Substitutions in a minibinder against Thermovirga Prp

The surface covered by this binder was a largely helical face of Prp, the ribosomal processing cysteine protease from Thermovirga, where nonpolar side chains lie among polar and charged ones. The binder was a 67-residue helical miniprotein. All structures and outcomes here were computed, so each rise or fall in binding is a prediction that no experiment has checked.

Target sequence: MTNVRIYREGRKIKAIEVEGHSGYDEYGKDIVCSALSTVVQMVELGIREVLKCSGYDVKQDKERGFMGIYLLDSEDCEKAQILLETAAKSLKAIENGYGDYVKVWEVAHND

Starting binder sequence: DEDDEEAALIALVIAVIELFINAFLENIEEIAEDDEDDEEREDMIELAQEVAERFLDRFLESLEDDQ

Each variant was made from the running best and compared with it. Substitutions always refer to the binder.

Variant 1 made N27→L in helix 1. The starting design had no reliable placement on Prp, so the asparagine had no assignable contacts. Computed binding went up, and this became the running best. The leucine lay against target I82, E85 and K89, probably suiting the isoleucine and the hydrocarbon stems of the two charged residues better than a polar amide did.

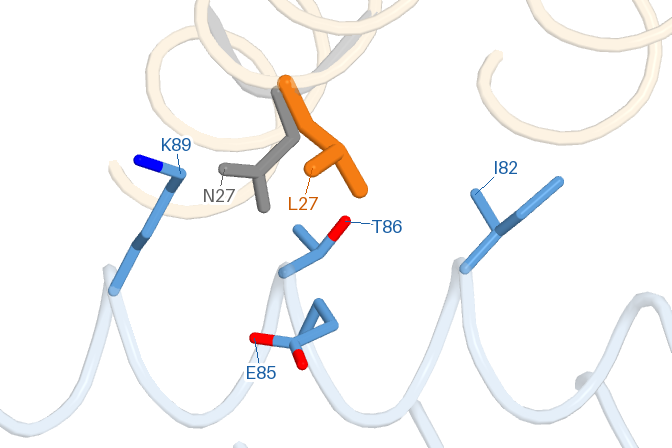
N27→L, with the old side chain in gray, the new one in orange and target I82, E85, T86 and K89 in blue. Each close-up shows one of several predicted models, with close polar atoms joined by dashes; only those that persist from model to model count as bonds in the text.

Variant 2 combined V51→F and R54→N in helix 2. The valine had touched target M42, G46 and V50, while the arginine had rested on target L45 and formed a salt bridge with E49. Computed binding went down sharply, and both substitutions were dropped. The binder could no longer be placed reliably. A ring may not fit where valine sat close to a glycine, and asparagine cannot form a salt bridge, so either could have been responsible.

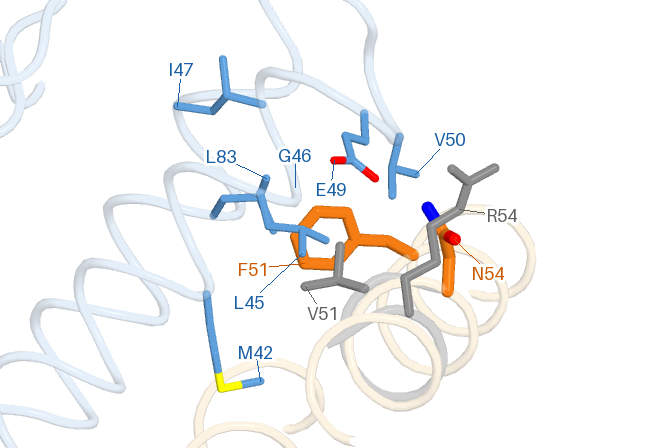
V51→F and R54→N, overlaid on the earlier design's pose, near target M42, L45, G46, E49 and V50.

Variant 3 tried F20→W in helix 1, where phenylalanine had contacted target M42, V43 and T86. Computed binding hardly moved, so F20 stayed. Tryptophan kept those partners and added target L83 and A87. Elsewhere, binder L47 reached target I82, while binder F24 lost target T86. The site apparently had room for a larger aromatic group without rewarding it.

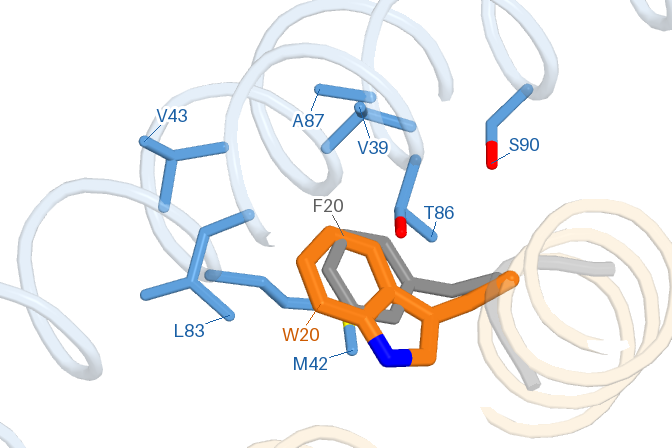
F20→W among target M42, V43, L83, T86 and A87.

Variant 4 paired L19→T in helix 1 with F55→W in helix 2. The leucine had covered target S90 and A93, and the phenylalanine target T38, Q41, M42 and L45. Computed binding went down, and the pair was discarded. Tryptophan held the same neighbors and added a hydrogen bond to target Q41, but threonine no longer reached A93. The lost packing may have outweighed the new bond, although the bulkier ring could also have been at fault.

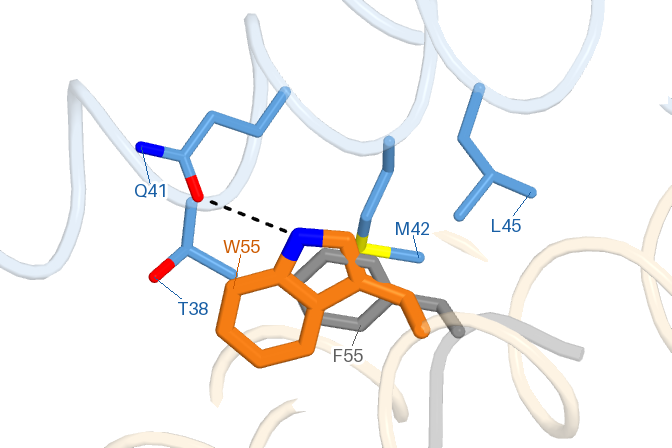
F55→W beside target T38, Q41, M42 and L45.

Variant 5 brought D43→E and F55→Y into helix 2. The aspartate had only grazed target K79, and the phenylalanine had sat on target T38, Q41, M42 and L45. Computed binding went up, and both joined the running best. Glutamate, one carbon longer, formed a salt bridge with K79, while tyrosine preserved the ring's packing and hydrogen-bonded to Q41. Either interaction could have helped, and their effects were not separated.

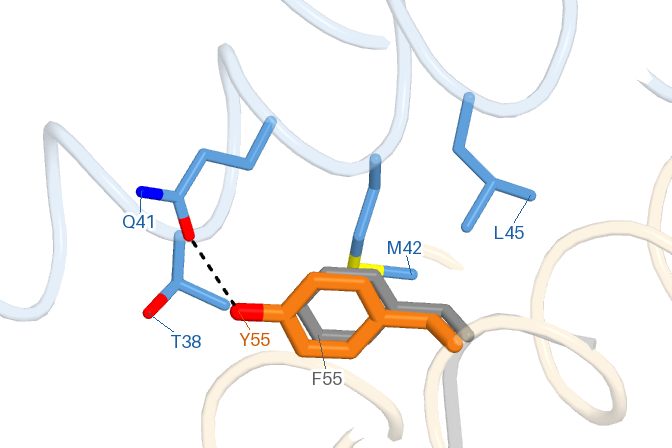
F55→Y beside target T38, Q41, M42 and L45.

Variant 6 was M44→Y, at a helix 2 position that had leaned on target I82. This sent computed binding up, and the tyrosine was kept. It touched target K79 as well as I82, which suggests that a broad, rigid ring covered this patch better than a flexible methionine.

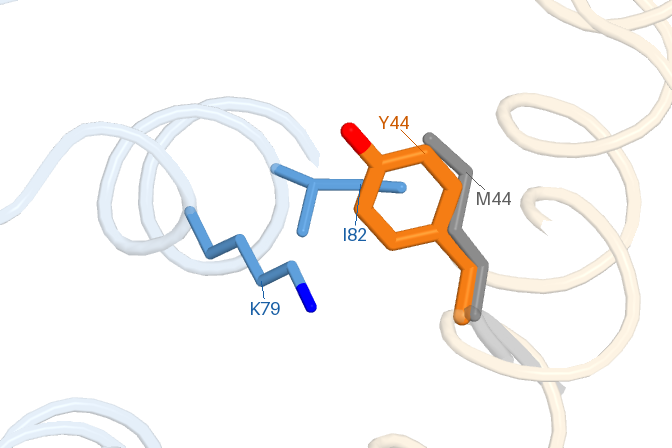
M44→Y next to target K79 and I82.

Variant 7 made F20→Y and A23→S in helix 1. The phenylalanine had been lodged among target V39, M42, V43 and T86, and the alanine had touched target K89. Computed binding went down, leaving the running best as it was. Tyrosine contacted target M42, T86 and A87 and hydrogen-bonded to the backbone of L83, but lost both valines. Serine kept K89 and hydrogen-bonded to target S90. A hydroxyl gives up water on entering an interface, and the new bonds may not have repaid that cost and the lost packing.

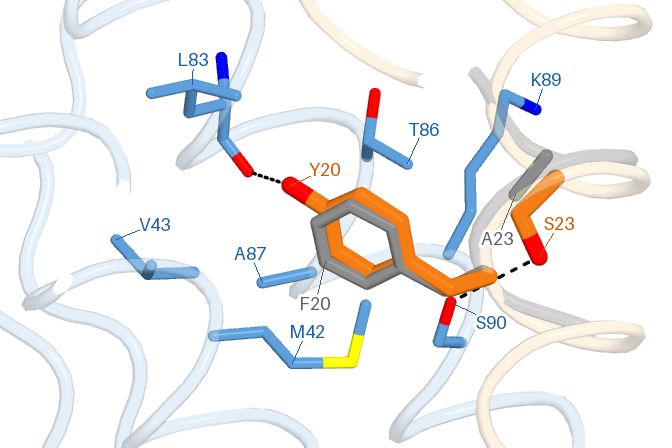
F20→Y and A23→S with target M42, V43, L83, T86, A87, K89 and S90.

Variant 8 carried only A23→R, replacing the alanine beside target K89. Computed binding went down, and alanine was retained. Arginine still lay against K89, and binder E26 gained a salt bridge to that lysine, so the contacts did not explain the decline.

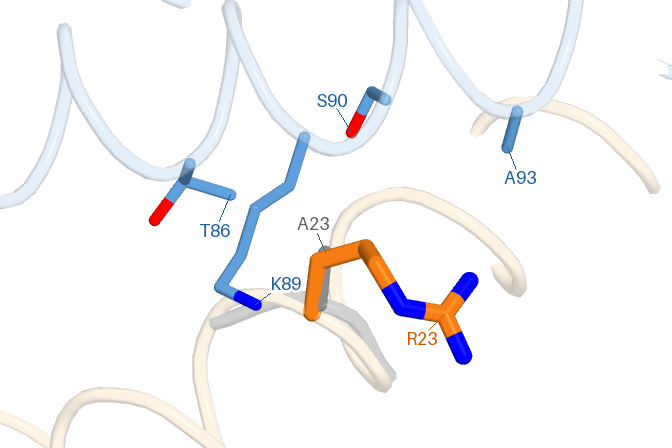
A23→R near target T86, K89, S90 and A93.

Variant 9 introduced L27→W where leucine had met target I82, E85 and K89. Computed binding went a long way down, so leucine stayed. Tryptophan touched the same residues, but binder F20 lost target V39 and binder F24 lost target L83. The large ring may have propped helix 1 away from the surface.

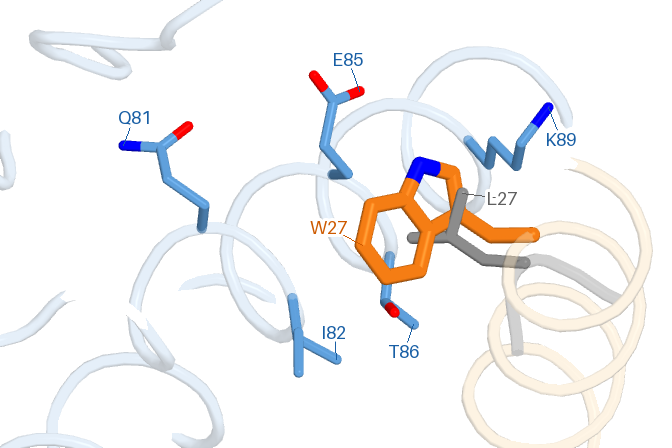
L27→W against target I82, E85, T86 and K89.

Variant 10 combined F20→Y with A23→G. The phenylalanine had contacted target V39, M42, V43 and T86, and the alanine target K89. Computed binding went down steeply, and neither was kept. No dependable bound arrangement emerged. The tyrosine had fared less badly alongside serine in variant 7, so glycine, which lacks a side chain and tends to destabilize helices, probably added to the damage.

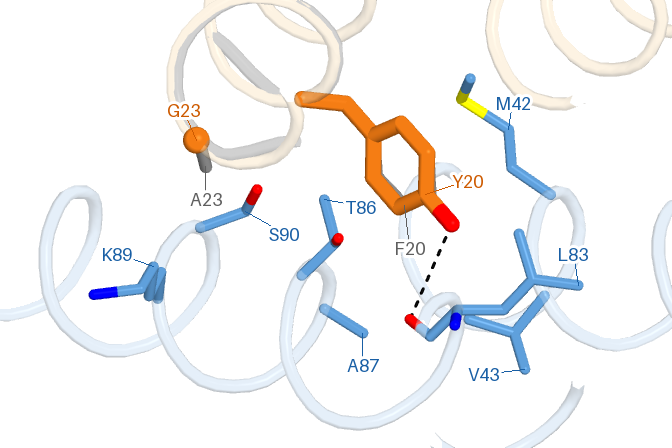
F20→Y and A23→G with target M42, V43, T86 and K89.

Variant 11 placed L12→Y early in helix 1, where leucine had rested on target I31 and A35. Computed binding was about level, and the running best stood. Tyrosine kept both contacts and hydrogen-bonded to the backbone of I31, perhaps merely replacing a bond that water would otherwise supply.

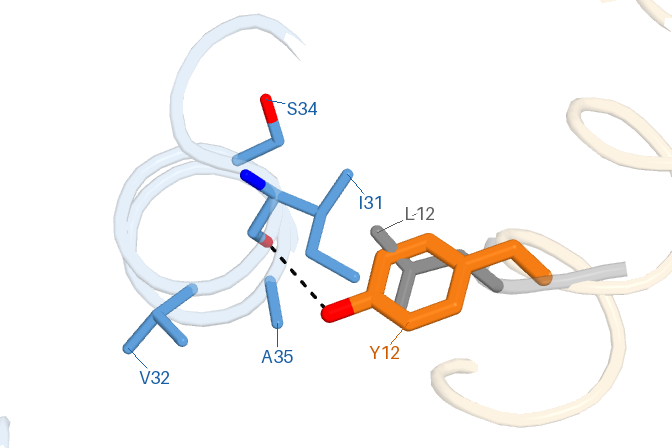
L12→Y near target I31, V32, S34 and A35.

Variant 12 made L47→I and A48→V in helix 2. The leucine had touched target V50, L51 and L83, while the alanine had no consistent partner. Computed binding went up, and both were carried forward. Isoleucine exchanged target V50 for K79, and valine just brushed L83. Binder F20 gained target A87 and binder E43 packed against K79, although binder F24 lost L83. The pair may have subtly reseated the helices, but neither substitution could be credited alone.

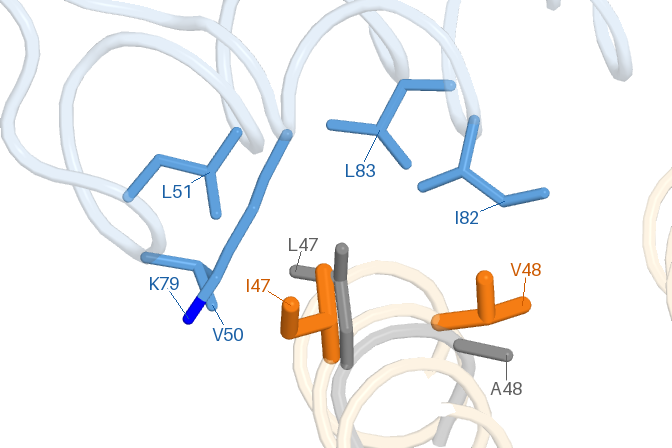
L47→I and A48→V facing target V50, L51, K79, I82 and L83.

Variant 13 put A23→R together with E29→D in helix 1. The alanine had lain against target K89, and the glutamate had made no lasting contact. There was no clear change in computed binding, and neither was adopted. Arginine touched target K89 and S90, binder L19 lost S90, and aspartate stayed off the target. The contrast with variant 8 could reflect either E29→D or the intervening substitutions in helix 2.

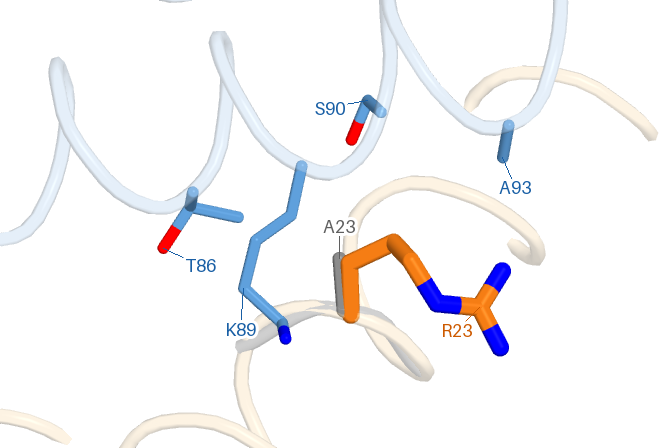
A23→R alongside target T86, K89, S90 and A93.

Variant 14 combined F20→T and Y55→L. The phenylalanine had contacted target V39, M42, V43, T86 and A87, and the tyrosine target T38, Q41, M42 and L45, with a hydrogen bond to Q41. Computed binding went down by a wide margin, so both rings stayed. Threonine held only M42 and T86, adding a hydrogen bond to target S90, and leucine held only T38 and M42. Binder R58 gained target L45, but binder I17 lost M42 and binder L19 lost S90. Shrinking both side chains probably left the center of the interface underfilled.

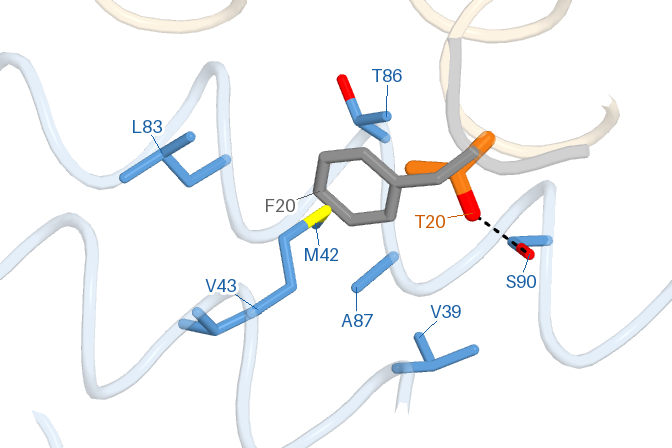
F20→T among target V39, M42, V43, T86, A87 and S90.

Variant 15 made E5→M and I14→K, at helix 1 positions with no persistent target contact. Computed binding held roughly steady, and both were left behind. Methionine reached target K29, while the new lysine found no partner. Such a peripheral contact was presumably worth little.

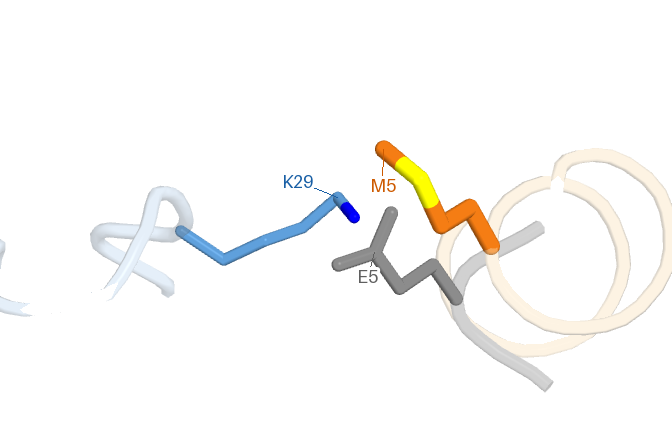
E5→M near target K29.

Variant 16 was S62→E, at a helix 2 serine with no regular partner on Prp. Computed binding was essentially unchanged, and serine remained. Glutamate did not engage the target either, most likely because the position lay outside the interface.

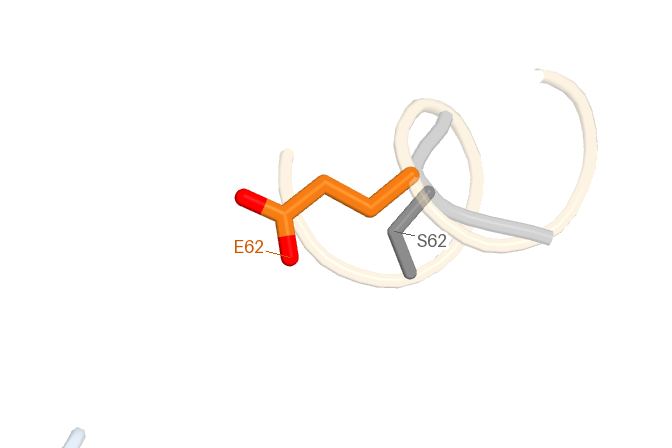
S62→E, with no target residue close enough to be shown.

The best design overall was variant 12, carrying N27→L, D43→E, M44→Y, L47→I, A48→V and F55→Y. Its computed binding was far above that of the start, and its interface was predicted with confidence.

Final binder sequence: DEDDEEAALIALVIAVIELFINAFLELIEEIAEDDEDDEEREEYIEIVQEVAERYLDRFLESLEDDQ

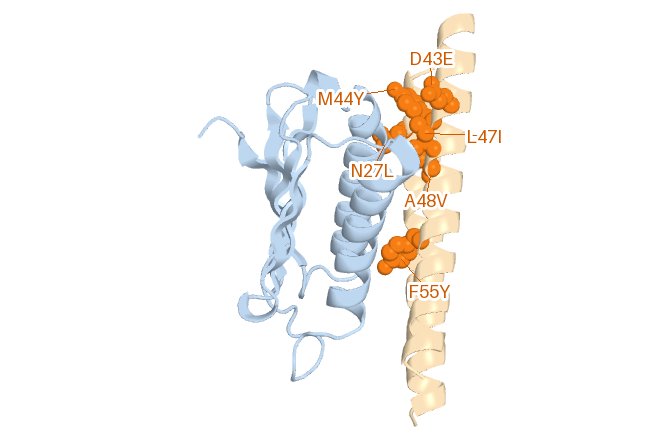
The whole final complex, with the target in pale blue, the binder in pale orange and the side chains that differ from the start as orange spheres.

For this face of Prp, the predictions favor a closely fitted nonpolar center. In helix 1, that means a hydrophobic aromatic ring at binder position 20 over target V39, M42 and V43, alanine at 23, and leucine at 27 near target E85 and K89, with binder L19 and F24 packing alongside. In helix 2, the favored arrangement has a compact valine at 51 against target G46 and tyrosine at 44 on target I82. It also has tyrosine at 55 bonding to target Q41, and isoleucine at 47 beside valine at 48, though these gains came only in paired substitutions. Around the rim, opposite charges meet: binder E26 with target K89, binder E43 with target K79, and binder R54 and R58 with target E49.

The predictions disfavor tryptophan at 27. They also disfavor the combinations that put tyrosine at 20 with serine or glycine at 23, shrank both 20 and 55, enlarged 51 while removing the arginine at 54, or shortened 19 while placing tryptophan at 55. Extra hydrogen bonds did not rescue computed binding where packing was lost, and substitutions at the far ends of the helices made little difference.